The surface covered by this minibinder lay across several strands and adjoining loops of a Nudix hydrolase domain-containing protein from Bacillales. It combined aromatic side chains with charged and polar groups, offering both nonpolar packing and partners for hydrogen bonds.

Target sequence: MISTYVNWGKARVKLSWQASEELPERDLITSVHGFCFDQHGQLLMVDLNDRGWDFPGGHIEADETPIQCFKREAYEEGYVSGACQLLGAIAVDHHDNPNFDPNGKYPIVGYQVFYRMTIEKIHPFEADYEASRRTFIDHHDVADYYPKWSELYQAVMDEALKVK

Starting binder, 79 residues: NSGKDPREMTREQVIDLLEEVLSGPPDPALQKRALVALYHLSKRVSPEEQEAIPNAIEGYHRGYSDPEDVAREGLEVLR

The predicted pose of the binder on its target:
């Protein structure tokens, strides 16, 4: 199991990759994310309103399932649709976070669920949502686009690359 | 703040924009403009600040925090 510490603002959290065919408890899922591959095996990257390159993802809205959320985010941010497979989740562990608020909006251990999408349709990019542009890259170049790329995210990508 | 390119704002202009985000009701357009401005400023700040600001923005990108959280942390660093 690959784990690392990150600082998200004042929050010091331990991230741990957990490959799984089963979703975590829904109340513990904070967000969904994923890697979308086109028919040539190229990875979708989205530029979120000139804030930098990222992957589709976001918070789950009322009355949608995690997979419905990821499909919506992939369409809104990347204008892609396709078949999705659950890869697992990154556990976000606040036990060593000196600023954790037990009455706050985050659980002591939360989960960021990751999907792989095999893209079936690339729709015309309209920029009607948060993304200003998209591109498709060789996944070996991902660290050139996402500077916080680490062994943790590489473990998620390695799981995505096993999907046929 | 309309008419100013958020990618070229000075430190003081970014501070004013972050304060505007926090002073009223949530305004998605203002929040997005502030996050873009903060992101680009983060590439031009001191080495000490280069860690704290990108960490706050990463929390937002990863779905951990919201724009108001980023604005508060950005102000704390920049002021």
């Amino acid at each position: 199991m690959i784990s690392t510490y990150v600082n998200w603002g004042k929050a010091r959290v331990k991230l741990s990759w957990q490959a799984s065919e089963e979703l975590p408890e829904r109340d513990l899922i904070t967000s969904v994310h994923g890697f979308c591959f086109d028919q040539h095996g190229q990875l979708l990257m989205v530029d979120l309103n000139d804030r930098g390159w990222d992957f589709p993802g976001g918070h789950i809205e009322a009355d949608e399932t995690p997979i419905q959320c990821f499909k919506r985010e992939a369409y809104e941010e990347g204008y892609v649709s396709g078949a999705c497979q659950l890869l697992g989740a990154i556990a976000v562990d606040h036990h060593d976070n000196p600023n954790f608020d037990p009455n706050g909006k985050y659980p002591i251990v939360g989960y960021q669920v990751f999907y792989r999408m095999t893209i079936e349709k690339i729709h015309p990019f309209e920029a009607d949502y948060e993304a200003s542009r998209r591109t498709f890259i060789d996944h070996h170049d991902v660290a050139d686009y996402y500077p916080k790329w680490s062994e943790l995210y590489q473990a998620v990508m390695d799981e995505a690359l096993k999907v046929k | 703040n309309s008419g100013k390119d958020p990618r070229e704002m000075t430190r003081e202009q970014v501070i004013d924009l972050l304060e505007e985000v926090l002073s009223g009701p949530p305004d998605p357009a203002l929040q997005k403009r502030a996050l873009v401005a903060l992101y680009h400023l983060s590439k031009r700040v001191s080495p000490e600040e280069q860690e704290a600001i990108p960490n706050a923005i990463e929390g937002y990108h990863r779905g951990y925090s919201d724009p108001e959280d980023v604005a508060r942390e950005g102000l704390e660093v920049l002021r």

At the start, the binder's second helix lay against target residues Asn49 to Gly52. Its third helix and the following loop covered the area around target Trp8, and its fourth helix met target Gly9 and Lys10. All structures were modeled, and the effects on binding are computed estimates that have not been tested by experiment. Each substitution was made on the template, the best design up to that point.

## Design 1: L35K

Leu35, in the binder's second helix, rested against target Arg51. Replacing it with lysine left predicted affinity about the same, and the starting design remained the template.

The lysine lay against target Asp50 instead, while binder His40 lost its hydrogen bond to that residue's backbone. A positive side chain suits an acidic neighbor, but no salt bridge appeared, and the gains and losses may have canceled.

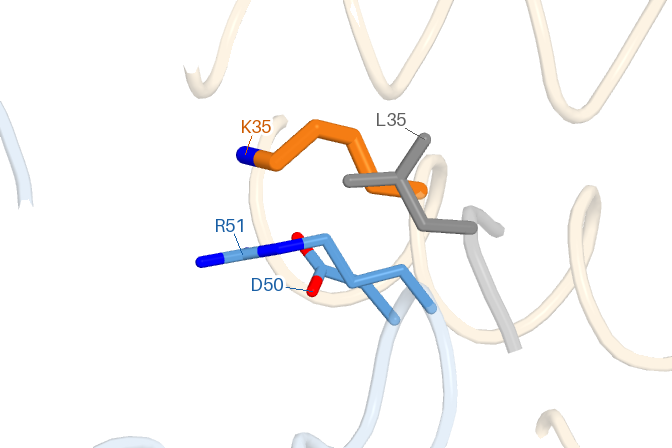
The L35K substitution beside target Asp50 and Arg51, with the old side chain in gray, the new one in orange and target residues in blue. Each close-up shows one of several predicted models, with close polar atoms joined by dashes; the discussion ignores those that don't recur across predictions.

## Design 2: G63H

Histidine replaced Gly63, a binder loop residue whose backbone was hydrogen-bonded to target His59. Predicted affinity was essentially unchanged, so the substitution was not kept.

His63 preserved the backbone bond and added contacts with target His33, Gly57, Gly58 and His59. There was evidently room for a ring, although the cost of removing water from its polar atoms may have offset the extra packing.

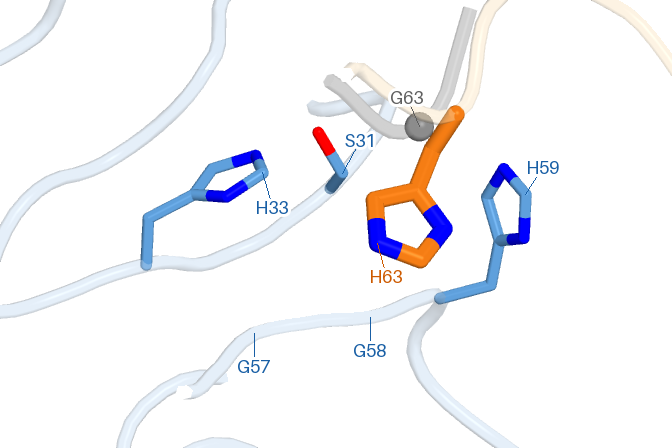
G63H with target Ser31, His33, Gly57, Gly58 and His59.

## Design 3: N55G

Asn55, in the binder's third helix, contacted target Asn7, hydrogen-bonded to target Lys148 and made a backbone-to-backbone bond with target Gly9. With glycine in its place, predicted affinity was higher, and this design became the template.

Gly55 only grazed the target. Along the second helix, binder Leu35 and Val36 gained contact with target Asp50, and binder His40 moved its hydrogen bond from the backbone of target Asp50 to that of Asn49. Glycine usually destabilizes a helix, but removing the side chain may have let the binder settle more comfortably on this surface.

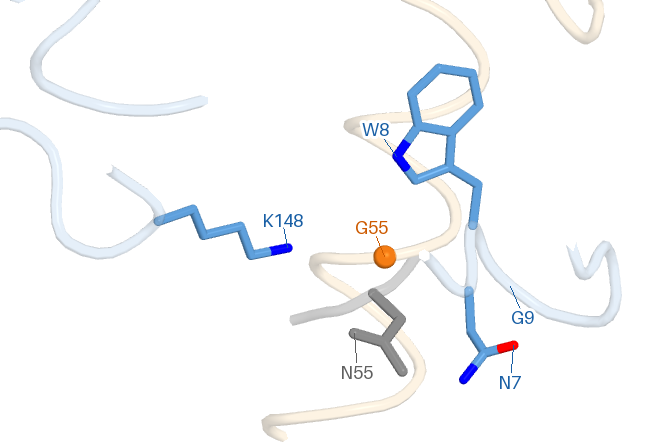
N55G with target Asn7, Trp8, Gly9 and Lys148.

## Design 4: Y39F

Binder Tyr39, in the second helix, lay across target Asp50, Arg51 and Gly52. Substituting phenylalanine removed only its hydroxyl group. Predicted affinity was lower, and the template kept tyrosine.

The ring still met target Arg51 and Gly52 but no longer Asp50, and binder Lys32 lost its salt bridge with target Glu130. The hydroxyl probably helped to seat the helix against this polar stretch, although no specific hydrogen bond explained its value.

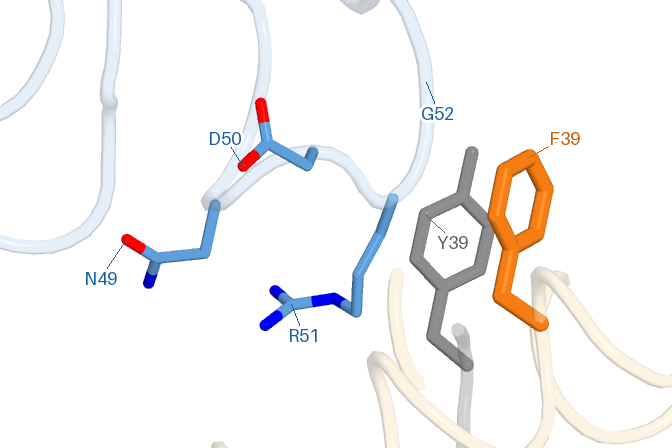
Y39F with target Asn49, Asp50, Arg51 and Gly52.

## Design 5: Y39H

The same tyrosine, spanning target Asp50 to Gly52, was next exchanged for histidine, a smaller and more polar ring. This design had far lower predicted affinity and was set aside.

The binder could not be placed on the target with confidence, so no new contacts could be assigned. The result suggested that a polar aromatic ring alone was not enough, and that tyrosine's size or reach mattered too.

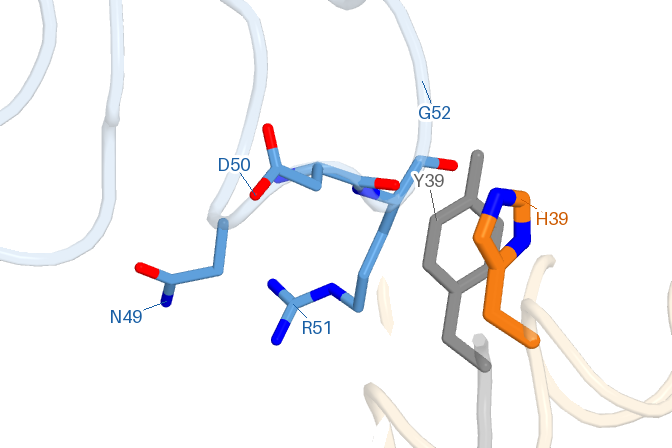
Y39H with target residues Asn49 through Gly52.

## Design 6: Y64F

Tyr64, in the loop after the binder's third helix, touched target Trp8, Ala11 and His94. Changing it to phenylalanine gave higher predicted affinity, and Y64F joined N55G in the template.

Phe64 nestled among target Trp8, Thr30, Val92, His94, Tyr106, Pro107 and Gly110. Nearby, binder Arg62 gained a hydrogen bond to target Gln112 and lost its salt bridge with target Asp54. Burying a hydroxyl without a partner is costly, so the plain ring probably fitted this largely nonpolar pocket better. The same chemical change thus had opposite effects at binder positions 39 and 64, in keeping with their different surroundings.

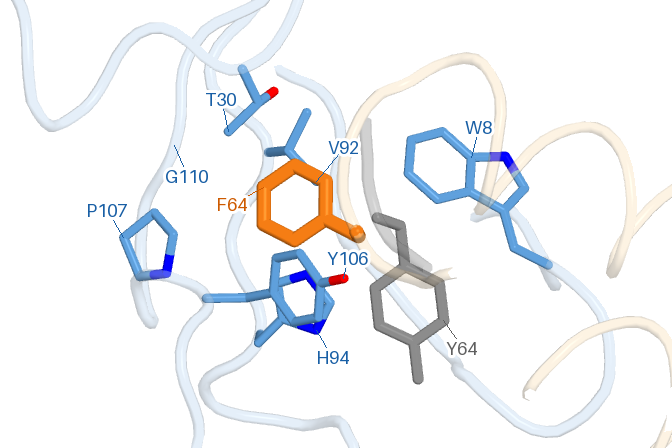
Y64F with target Trp8, Thr30, Val92, His94, Tyr106, Pro107 and Gly110.

## Design 7: A56Y

Tyrosine replaced Ala56, a residue of the binder's third helix in light contact with target Trp8 and Gly9. Predicted affinity came out much lower, and alanine stayed.

Tyr56 lay against target Gly9 and Lys10 and hydrogen-bonded to the Lys10 backbone. However, binder Glu73 lost its own bond to that backbone, and binder Arg62 and Phe64 lost some of their interactions. The bulky ring may have displaced an existing partner and disturbed the fit around it.

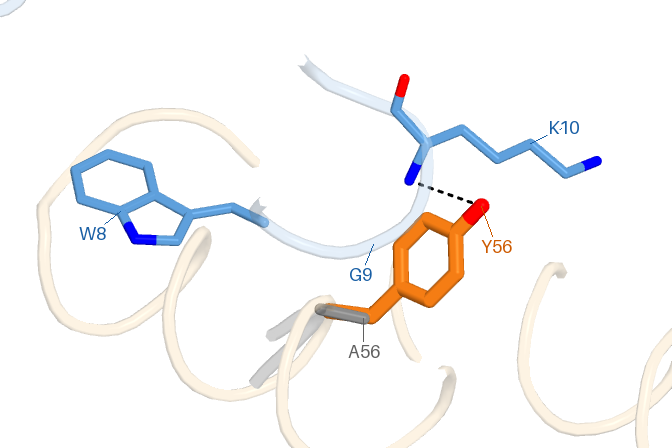
A56Y with target Trp8, Gly9 and Lys10.

## Design 8: L35M

Binder Leu35, which in this template leaned on target Asp50, was changed to methionine. The result was a far lower predicted affinity, and the template was retained.

Met35 still touched target Asp50, as binder His61 now did, while binder Phe64 lost contact with target Pro107. These modest shifts did not explain so large a loss, though methionine's greater flexibility could have contributed.

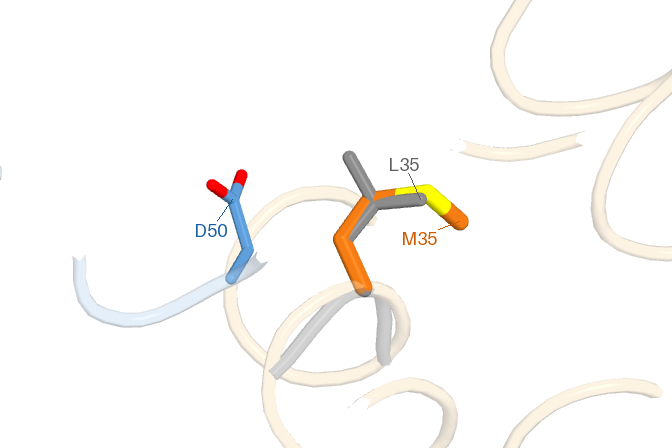
L35M beside target Asp50.

## Design 9: Y39L

Leucine took the place of binder Tyr39, whose ring covered target Asp50, Arg51 and Gly52. Predicted affinity was much lower than the template's, and the substitution was dropped.

Leu39 reached target Asp50 and Arg51 but not Gly52. Its neighbors on the helix also lost packing: Lys32 with target Glu130, Leu35 with target Asp50 and Val36 with target Asn49. Taken with the phenylalanine and histidine designs, this suggested that the site favored a large flat ring together with a polar tip.

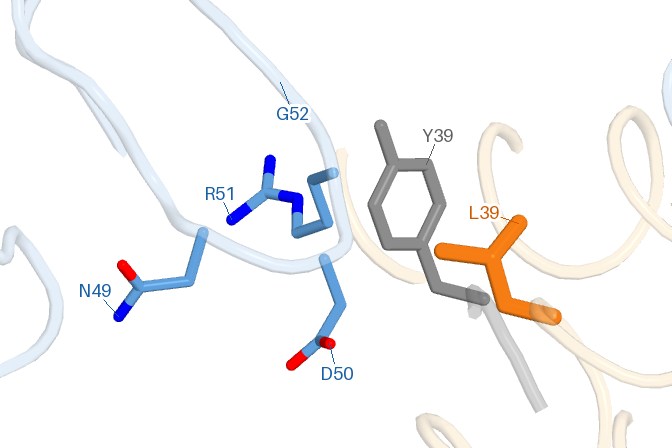
Y39L with target Asn49, Asp50, Arg51 and Gly52.

## Design 10: E51I

Glu51, in the binder's third helix, only brushed target Asn7. Isoleucine at this position made predicted affinity far lower and was not carried forward.

Ile51 had no consistent contact with the target. Farther off, binder Arg62 lost a hydrogen bond to target Gln112, and binder Leu35 and Phe64 parted from target Asp50 and Pro107, respectively. The effect was presumably indirect, perhaps because a branched hydrophobic side chain was ill suited to this part of the helix.

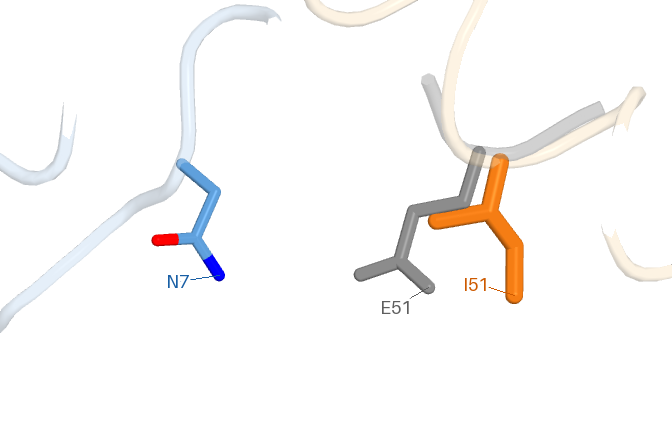
E51I beside target Asn7.

## Design 11: V36T

Binder Val36, in the second helix, sat against target Asn49 and Asp50. Threonine kept its shape while exchanging a methyl group for a hydroxyl. Predicted affinity was sharply lower, so valine remained.

Thr36 formed hydrogen bonds with target Arg51 and the backbone of target Asn49. Meanwhile, binder Leu35 and Tyr39 lost contact with target Asp50, and binder Lys32 lost its packing against target Glu130. Interface hydrogen bonds must replace bonds to water, and these may have gained too little to pay for the rearranged packing.

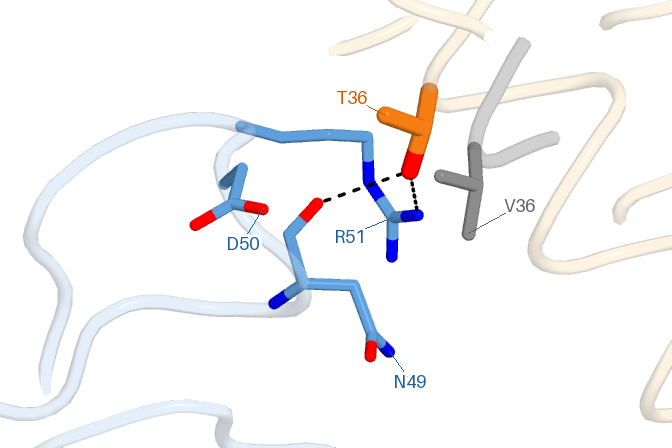
V36T with target Asn49, Asp50 and Arg51.

## Design 12: E51N

Binder Glu51, with its marginal contact to target Asn7, was this time replaced by asparagine. Predicted affinity hardly moved, and the template kept glutamate.

The new side chain found no lasting partner on the target, and the other contacts were unchanged. The negative charge therefore seemed dispensable, and the penalty for isoleucine more likely came from its shape or hydrophobicity.

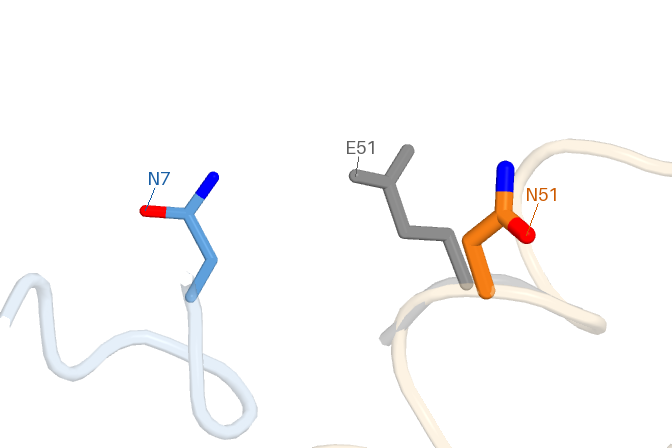
E51N beside target Asn7.

## Design 13: G63N

Asparagine was substituted for binder Gly63, which in this template lightly touched target Thr30, His59 and Tyr106. Predicted affinity proved far lower, and glycine was retained.

No reliable bound arrangement emerged, leaving the cause uncertain. Size alone was an unlikely explanation, since the larger histidine had been tolerated. That substitution was made on the starting design, however, and the loop may have become less accommodating after N55G and Y64F.

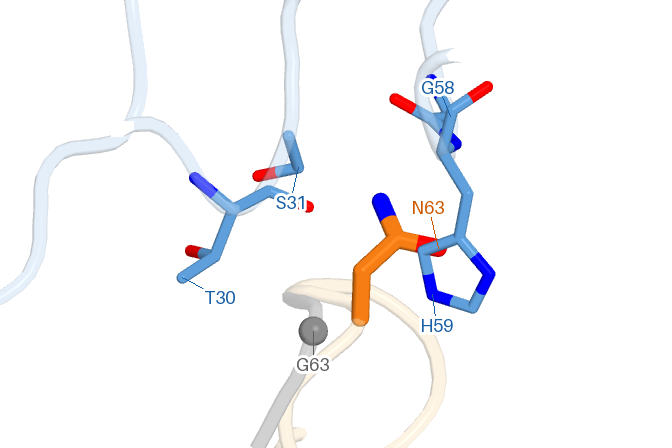
G63N, laid onto the template's pose, with target Thr30, Ser31, Gly58 and His59.

## Design 14: E58V

Glu58, in the binder's third helix, lay against target Trp8 and formed a salt bridge with target Lys148. When it became valine, predicted affinity was much lower, and the template stood.

Val58 could not make the salt bridge and scarcely reached the tryptophan. Binder Phe64 also lost contact with target Thr30 and Pro107. Glutamate's length, charge and greater helix preference could each have mattered, and this substitution did not separate them.

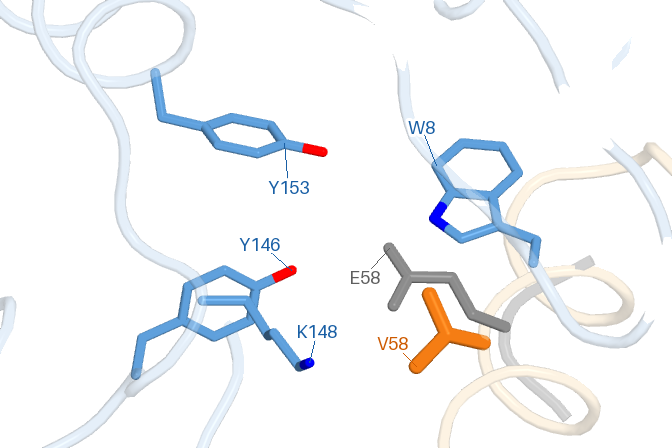
E58V with target Trp8, Tyr146, Lys148 and Tyr153.

## Design 15: P54H

Pro54, in the binder's third helix, had no persistent contact with the target. Replacing it with histidine gave far higher predicted affinity, and this design became the template.

His54 likewise made no regular contact, and the only other change was that binder Lys32 lost packing against target Glu130 while still forming a salt bridge with it. The contacts did not explain the gain. Proline restricts the backbone and lacks an amide hydrogen, so its removal may have let the helix adopt a more favorable shape.

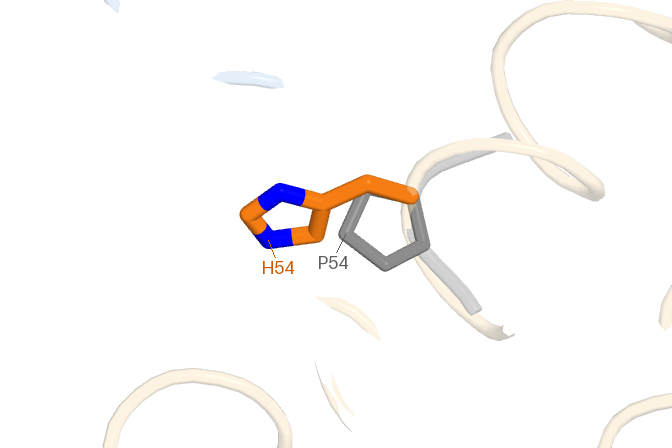
P54H, with no target residue close enough to be drawn.

## What the target favored

The best design combined P54H, N55G and Y64F, and its predicted affinity was far higher than that of the starting binder.

Final sequence: NSGKDPREMTREQVIDLLEEVLSGPPDPALQKRALVALYHLSKRVSPEEQEAIHGAIEGYHRGFSDPEDVAREGLEVLR

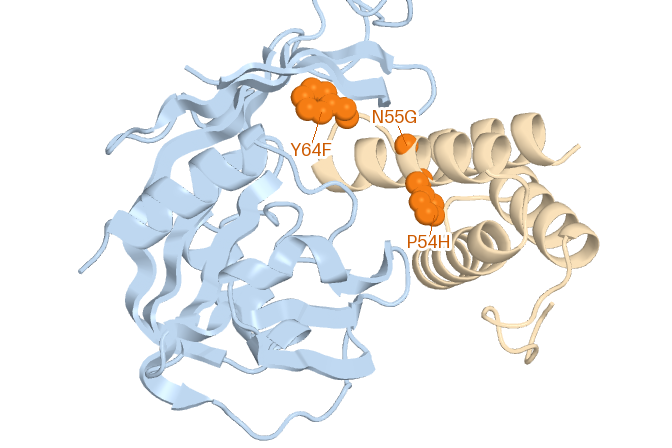
The final complex, with the target in pale blue, the binder in pale orange and the side chains that differ from the start as orange spheres.

In the confidently modeled final interface, binder Glu58, Arg62 and Phe64 gathered around target Trp8. Binder Arg62 also hydrogen-bonded to target His33, Gln112 and Tyr146, and binder His61 to target Asp50 and Arg51. Salt bridges joined binder Lys32, Asp66 and Glu76 to target Glu130, Lys105 and Lys10, respectively. Of these binder positions, only 58 and 64 were varied, so the importance of the others was inferred from structure alone.

The predictions favored a binder with phenylalanine at 64 for the pocket beside target Trp8, glutamate at 58, and Leu35, Val36 and Tyr39 against target Asn49 to Gly52, with lysine tolerated at 35. In the third helix they favored histidine over proline at 54, small residues at 55 and 56, and a polar residue at 51. They argued against trimming Tyr39, and against methionine at 35, threonine at 36, isoleucine at 51, tyrosine at 56, valine at 58 and asparagine at 63. New hydrogen bonds did not ensure higher predicted affinity, and the substitutions that were kept appeared instead to remove an ill-fitting group or a backbone constraint.